Editing a minibinder against a Micromonospora DUF4158 protein

The binder covered a patch of a DUF4158 domain-containing protein from Micromonospora where two neighboring loop tyrosines lay among charged side chains. The rings offered flat surfaces for packing, and the charges offered partners for salt bridges.

Target sequence: MTTIEQLERDVWPDPGPDDSFLVRRCTELRRKPLAEFTVEDLRIMFGQQIGVPALLPLAVQVLLCDPLAEGDYYPGDLLSNVLRLPDSAWSSRRAERKRLASVLAELVAGPPFSDPDLRPRDPARLLRDAIVRFLNR

Starting minibinder, 64 residues: SFSPKKQIFILAVAIGVPVGIILNVLDEFYTDERSMREMMEMIISRLPEEDQEKAREKYEEKVA

Computed backbone of the complex, before any changes:
């Protein structure tokens, strides 16, 4: 089974008892078969930008089917992390970026994102603004 | 029902903490060994100092 650790040929040390949840979880996920990744696993790894070349095709596949796929916290929490990727992360994935952009353009044209009364700190407003920035890059 | 992590997230959103701050704390520090109150204090302490007391007041109001 293919893992990030195998693809990168980089073995992280085993976490110790004093390491944070994040260090422990990311180390575990680097050793997890890619085929078993959940939406929450992807959300965490994209939040830290770990394993992105290996995971990006899988994340795009998930988001093309459900752009508001929810990990542990809110609808679109995976998308929010993917949208923060630097443009260089997409350099070998331009066709996938274009397909995702088309889906997101349609998404923001409808509710709740089209609501002009969204408050600045509303998660829907924040996600809409991130999508718009992504579409304009 | 929601997990303890999601309950903390929902409460922190309700008192006005930015999502990025909430998730940075939850992803870095959440453990089953910390109480909701401890996690909320960690989250609130990441706000600019001028915003922290108002956030604590809102938190106490919500849990009253």
């Amino acid at each position: 089974m293919t893992t990030i650790e195998q693809l990168e040929r980089d073995v992280w040390p085993d976490p110790g008892p004093d390491d944070s949840f994040l260090v422990r979880r990311c180390t575990e996920l680097r050793r997890k078969p890619l085929a078993e990744f959940t939406v929450e696993d992807l959300r965490i790894m994209f939040g830290q930008q770990i394993g992105v070349p290996a995971l990006l095709p899988l994340a795009v596949q998930v988001l093309l089917c459900d752009p508001l796929a929810e990990g542990d916290y809110y609808p679109g929490d995976l998308l929010s992390n993917v949208l923060r990727l630097p443009d260089s992360a997409w350099s070998s994935r331009r066709a996938e970026r274009k397909r995702l952009a088309s889906v997101l353009a349609e998404l923001v044209a409808g509710p709740p994102f089209s609501d002009p009364d969204l408050r600045p700190r509303d998660p829907a407003r924040l996600l809409r603004d991130a999508i718009v920035r992504f579409l304009n890059r | 029902s929601f997990s303890p992590k999601k309950q903390i997230f929902i409460l922190a959103v309700a008192i006005g903490v930015p999502v990025g701050i909430i998730l940075n704390v939850l992803d870095e520090f959440y453990t089953d060994e910390r109480s909701m109150r401890e996690m909320m204090e960690m989250i609130i302490s990441r706000l600019p100092e001028e915003d922290q007391e108002k956030a604590r007041e809102k938190y106490e109001e919500k849990v009253a």

In the binder's first helix, F9 rested against target Y73 and Y74, while K5 and K6 paired with target D72 and E70. In its second helix, V19 met target Y74, L23 and L26 met target Y73, D27 paired with target R43, and E28 lay against target L22. All structures and outcomes here were predicted by computer, and none was measured.

Variant 1. The edit F9->L replaced the binder's first-helix ring that lay against target Y73 and Y74. Computed binding went down sharply from the starting design. No reliable binding arrangement emerged, suggesting that leucine, although hydrophobic, lacked the reach or flat face needed beside the tyrosines.

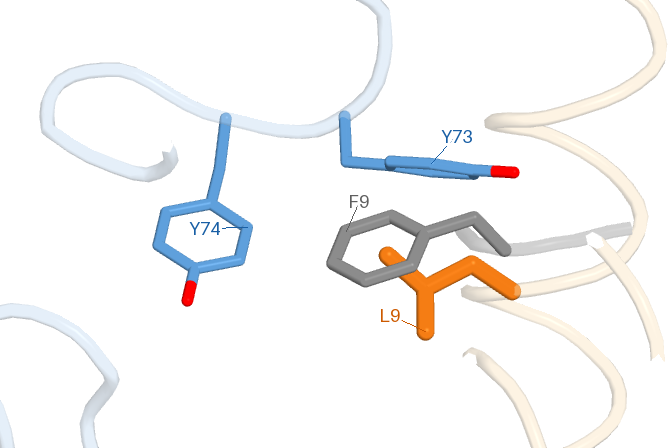
Binder edit F9->L, with the old side chain in gray, the new one in orange, and target Y73 and Y74 in blue. Dashes in these pictures mark polar contacts in a single prediction; the description keeps to bonds found in a majority of the models.

Variant 2. F9->L was paired with L26->D, which put an acid where the binder's second helix touched target Y73. The pair was strongly disfavored by the calculation, and the binder's placement was uncertain. Burying a charge is usually costly, but F9->L alone had already caused a large drop, so the aspartate's share was unknown.

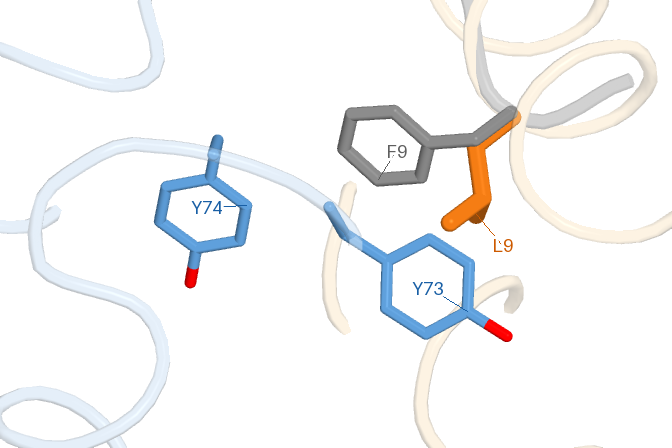
Binder edit F9->L near target Y73 and Y74, with the variant overlaid on the earlier pose.

Variant 3. K6->M removed the binder lysine paired with target E70, and G16->E replaced a loop glycine whose backbone hydrogen-bonded to target R121. The variant scored far below the current lead and had no dependable pose. Losing the charge pair or the glycine's backbone freedom could each have been responsible.

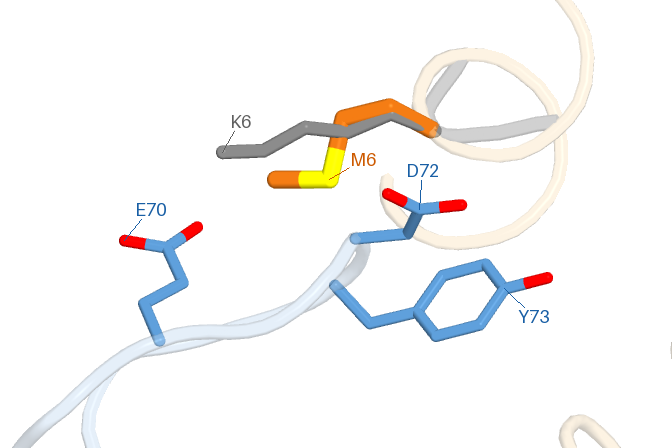
Binder edit K6->M, superimposed on the earlier pose, with target E70, D72 and Y73.

Variant 4. F2->P changed a loop residue near the binder's N-terminus that had no consistent contact with the target. The edit was computed to be favorable, and this variant became the current lead. Proline made no lasting contact either, so the interface did not explain the gain; its rigid ring may have steadied the start of the first helix.

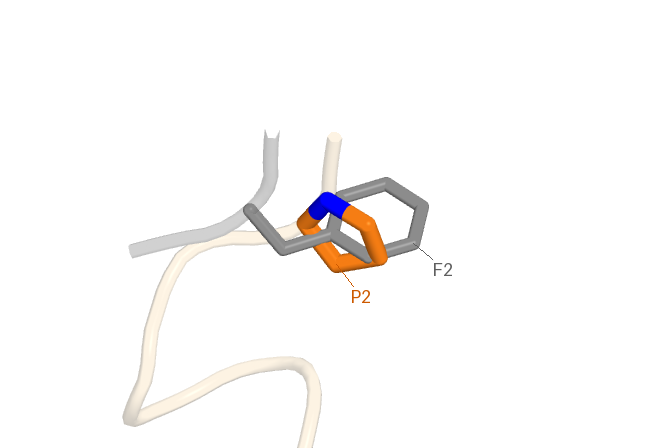
Binder edit F2->P, with no target residue near enough to draw.

Variant 5. K6->E reversed the binder charge facing target E70, while G16->I enlarged a loop residue that now only grazed target R121. Together they were predicted to destabilize the complex greatly, and no pose could be trusted. Repulsion between the glutamates was a plausible cause, but so was strain from a branched side chain in the loop.

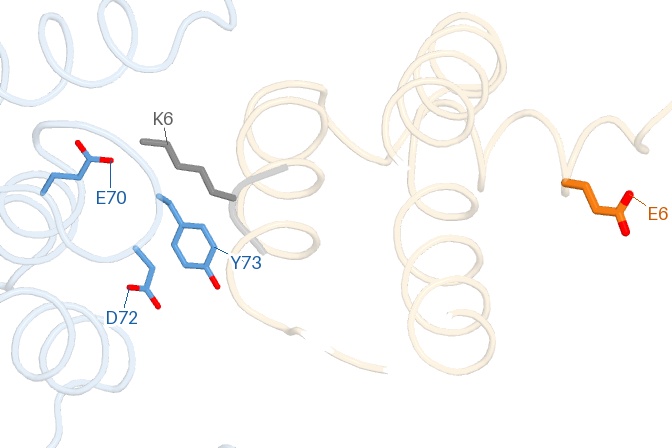
Binder edit K6->E beside target E70, D72 and Y73, overlaid on the earlier pose.

Variant 6. E28->R reversed a charge in the binder's second helix, where glutamate brushed target S20 and L22. Computed binding went down steeply. The arginine lay against target L22, a contact that offered no clear reason for the drop.

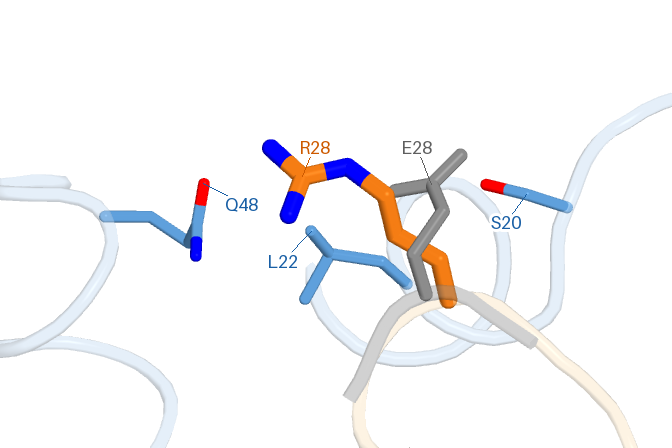
Binder edit E28->R with target S20, L22 and Q48.

Variant 7. D27->V removed a second-helix acid of the binder that formed a salt bridge with target R43 while sitting close to target E40. The edit was computed to be highly unfavorable, leaving the binding geometry unresolved. Pairing with the arginine probably mattered more than any relief from the nearby negative charge.

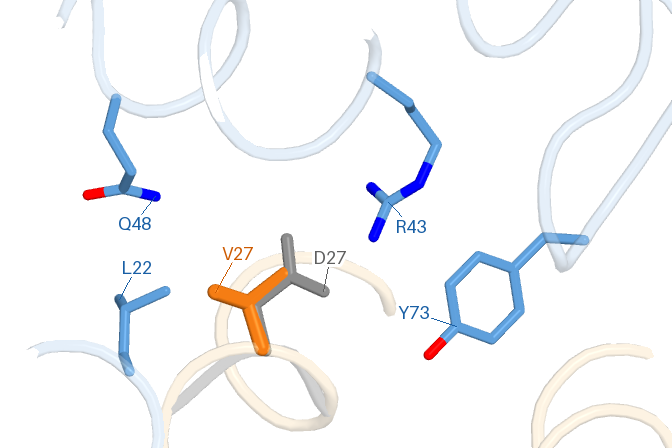
Binder edit D27->V, placed on the earlier pose among target L22, R43, Q48 and Y73.

Variant 8. K6->Y put an aromatic ring in place of the binder lysine that paired with target E70. This variant scored far below the current lead. The tyrosine settled against target Y73 and Y74, binder I10 and V13 reached target P123 and R121 respectively, and binder N24 hydrogen-bonded to target Q48. However, the salt bridge was gone, binder F9 lost target Y73, and binder V19 lost target Y74 and L126. The new contacts apparently could not repay those they displaced.

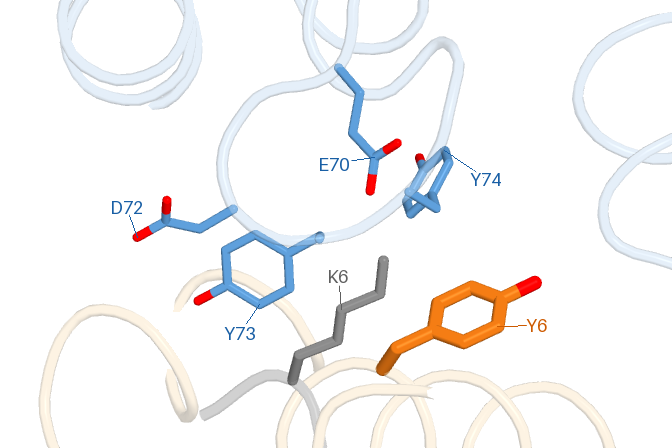
Binder edit K6->Y with target E70, D72, Y73 and Y74.

Variant 9. E28->D shortened the binder acid that lightly touched target S20 and L22. The calculation strongly disfavored it. Aspartate made only glancing contact with target S20, F21 and L22, which left the size of the loss unexplained, although keeping the negative charge was evidently not enough.

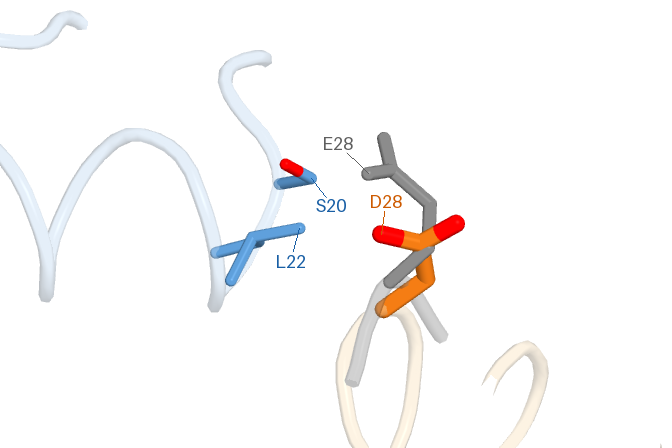
Binder edit E28->D beside target S20 and L22.

Variant 10. P18->Q altered the loop before the binder's second helix, and D51->E altered its fourth helix; neither original residue touched the target consistently. Computed binding went up, and both edits entered the current lead. Binder Q18 now lay against target R121, while binder E51 had no stable partner. That made glutamine the likelier contributor, though the edits were not tested separately.

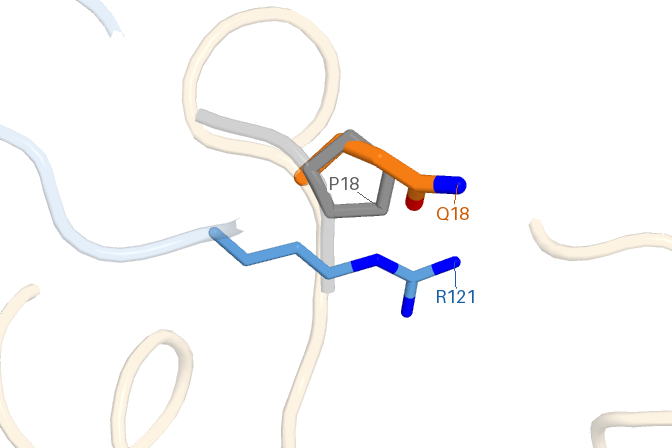
Binder edit P18->Q with target R121.

Variant 11. E28->V replaced a binder glutamate that, in the current lead, hydrogen-bonded to target S20 and rested on target L22. The edit was predicted to destabilize the complex severely, and the binder could not be placed with confidence. Valine's lack of a hydrogen-bonding side chain and its modest helix preference may both have contributed.

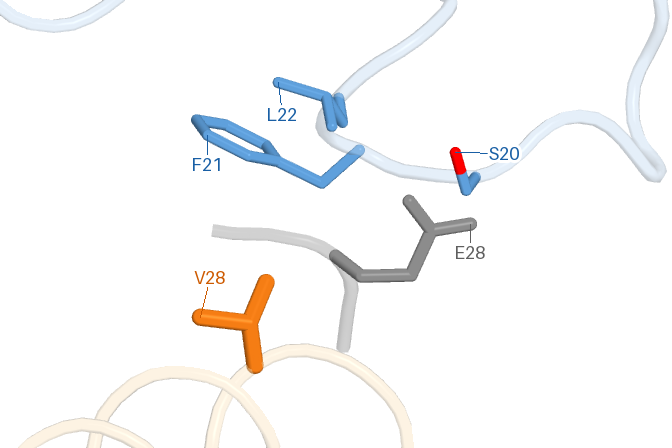
Binder edit E28->V near target S20, F21 and L22, superimposed on the earlier pose.

Variant 12. E28->K exchanged the same binder glutamate, the partner of target S20 and L22, for a long positive side chain. It scored below the current lead. Lysine kept the contact with target L22 but lost the hydrogen bond, so its hydrocarbon stem may have filled only part of glutamate's role.

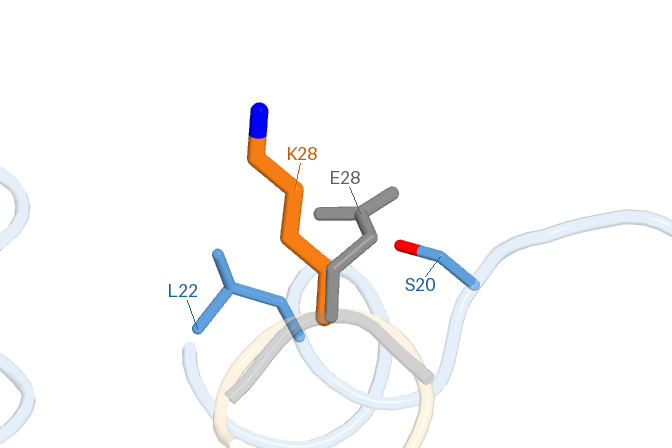
Binder edit E28->K with target S20 and L22.

Variant 13. K5->S shortened the binder lysine that paired with target D72 and leaned on target Y73, while L23->F enlarged another binder residue touching that tyrosine. Computed binding went down a long way, with no credible pose remaining. A lost salt bridge, crowding around the ring, or both could have accounted for it.

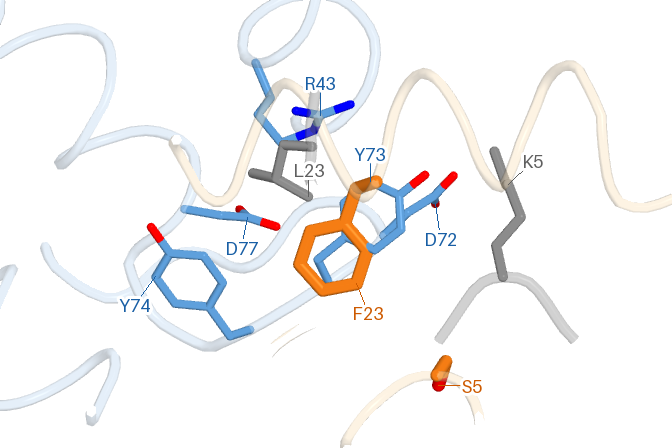
Binder edits K5->S and L23->F, overlaid on the earlier pose, with target R43, D72, Y73, Y74 and D77.

Variant 14. L23->I moved the branch point of a second-helix binder side chain resting on target Y73. The edit was predicted to stabilize the complex and was carried into the current lead. Isoleucine kept that contact, binder D27 gained a hydrogen bond to target Y73, and binder K5 added packing against target D72, although binder V19 lost target Y74. A new shape of the same size probably let the neighbors fit better.

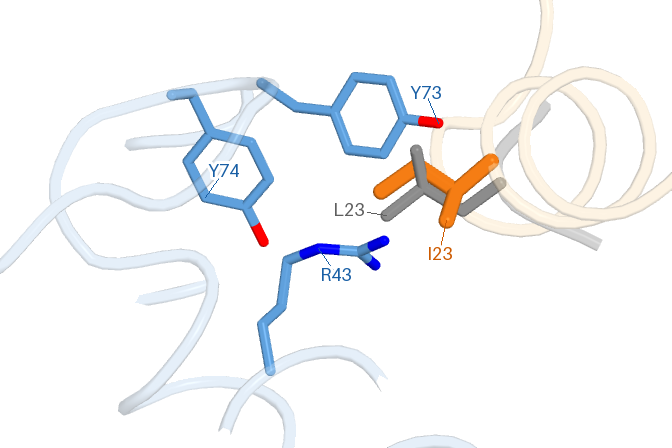
Binder edit L23->I among target R43, Y73 and Y74.

Variant 15. A14->K added a charge at a first-helix binder position with no regular target contact, and Q18->P restored proline where glutamine met target R121. The combination was computed to be unfavorable. Proline still touched target R121 and lysine found no steady partner, so the contacts did not reveal which edit was costly.

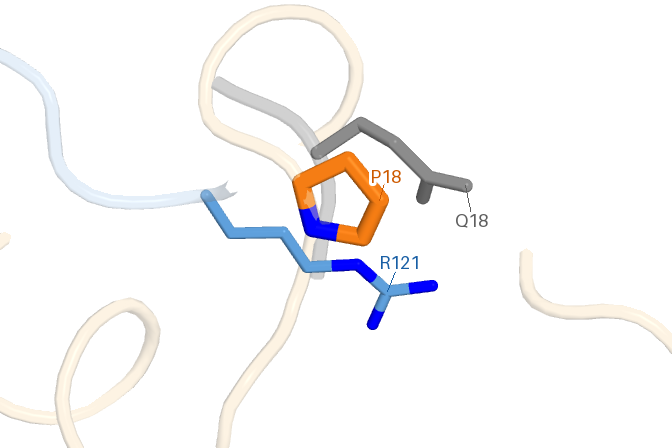
Binder edit Q18->P beside target R121.

Variant 16. L26->Y placed a large ring where the binder's second-helix leucine met target Y73. It was heavily disfavored by the calculation, and no well-defined complex emerged. The space beside the target tyrosine may have suited a compact nonpolar side chain better than a bulkier, more polar one.

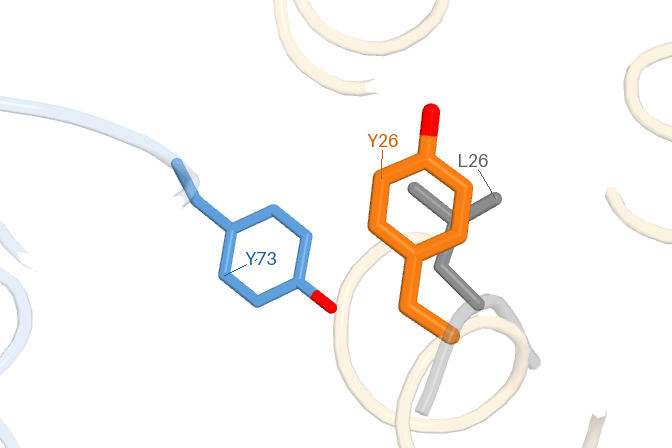
Binder edit L26->Y, set onto the earlier pose, with target Y73.

Variant 17. A14->K was combined with S45->Q in the binder's third helix, both at positions without persistent target contacts. Computed binding went down. Neither new residue engaged the target steadily, so the cause was presumably indirect, perhaps involving the binder's fold or overall charge.

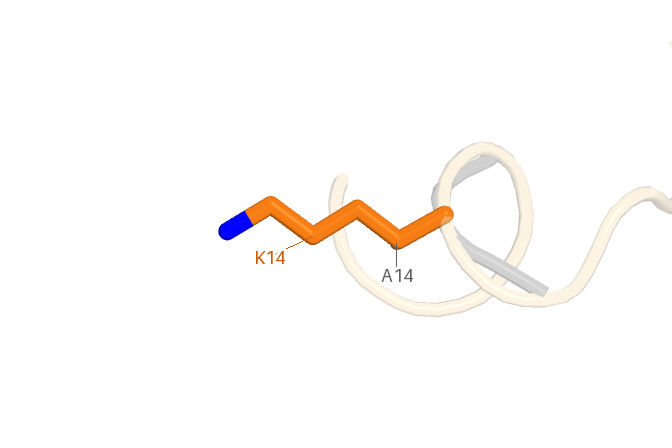
Binder edit A14->K, with no target residue within drawing range.

Variant 18. S45->Q was made alone, replacing the binder serine that had no regular partner on the target. The variant scored about level with the current lead and was not kept. Glutamine likewise made no lasting contact, and its neutrality pointed to A14->K as the likelier liability in variant 17.

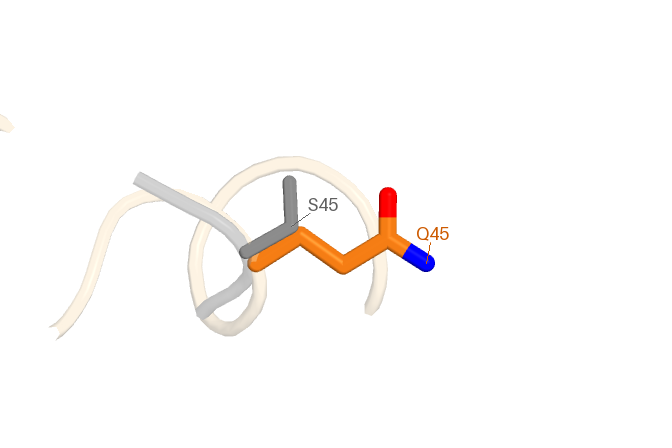
Binder edit S45->Q, with no target residue close enough to show.

Variant 19. E28->R was tried again, now in a binder carrying Q18, I23 and E51, whose E28 hydrogen-bonded to target S20. Computed binding was essentially unchanged, and the current lead stayed. Arginine traded the hydrogen bond for packing against target L22. The same edit had been very costly in variant 6, suggesting a dependence on the surrounding sequence that its own contacts did not explain.

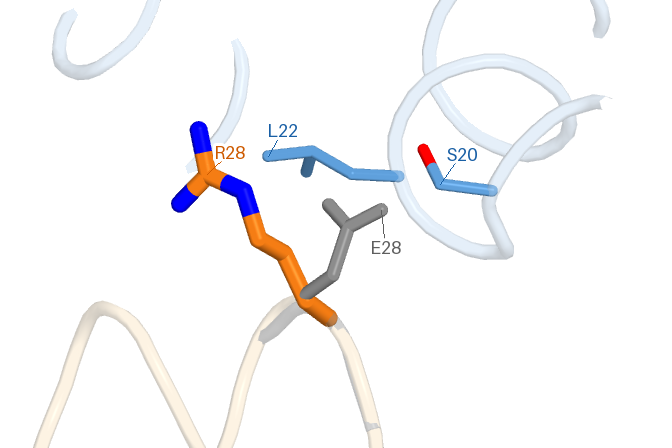
Binder edit E28->R beside target S20 and L22.

The best design overall was variant 14, carrying F2->P, P18->Q, L23->I and D51->E. It scored far above the starting design, and its interface was predicted with confidence.

Final sequence: SPSPKKQIFILAVAIGVQVGIIINVLDEFYTDERSMREMMEMIISRLPEEEQEKAREKYEEKVA

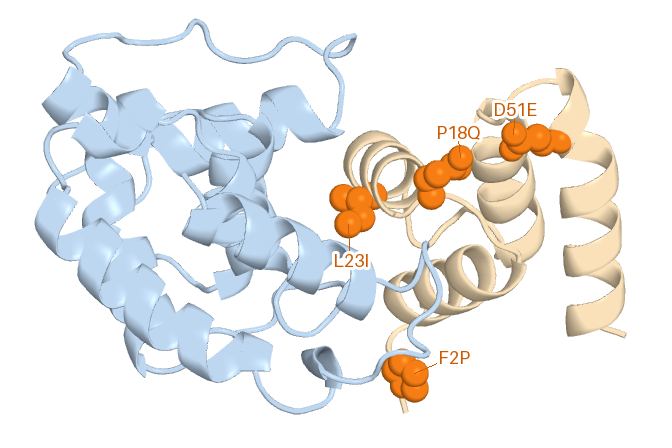
The whole final complex, with the target in pale blue, the binder in pale orange, and side chains that differ from the start as orange spheres.

The predictions favored a closely fitted nonpolar surface around target Y73 and Y74: aromatic F9 on the binder's first helix, with aliphatic I23 and L26 on its second. Binder F9, V13 and V19 extended that surface to target P123, and V19 also reached target L126. Shape appeared to matter, since leucine at binder position 9 and tyrosine at 26 were each strongly disfavored.

Around that center, the predictions favored complementary charges, with binder K5, K6 and D27 facing target D72, E70 and R43. Every variant that removed one of these fared far worse, although K5 was never changed alone. Binder G16 and Q18 met target R121 through a backbone hydrogen bond and packing respectively, but the evidence for both came from paired edits. At binder position 28, glutamate reaching target S20 was the most dependable choice: the shorter aspartate and valine were strongly disfavored, lysine less so, and arginine was tolerated in only one background. Away from the interface, the calculations favored proline at binder position 2 and appeared to disfavor lysine at 14.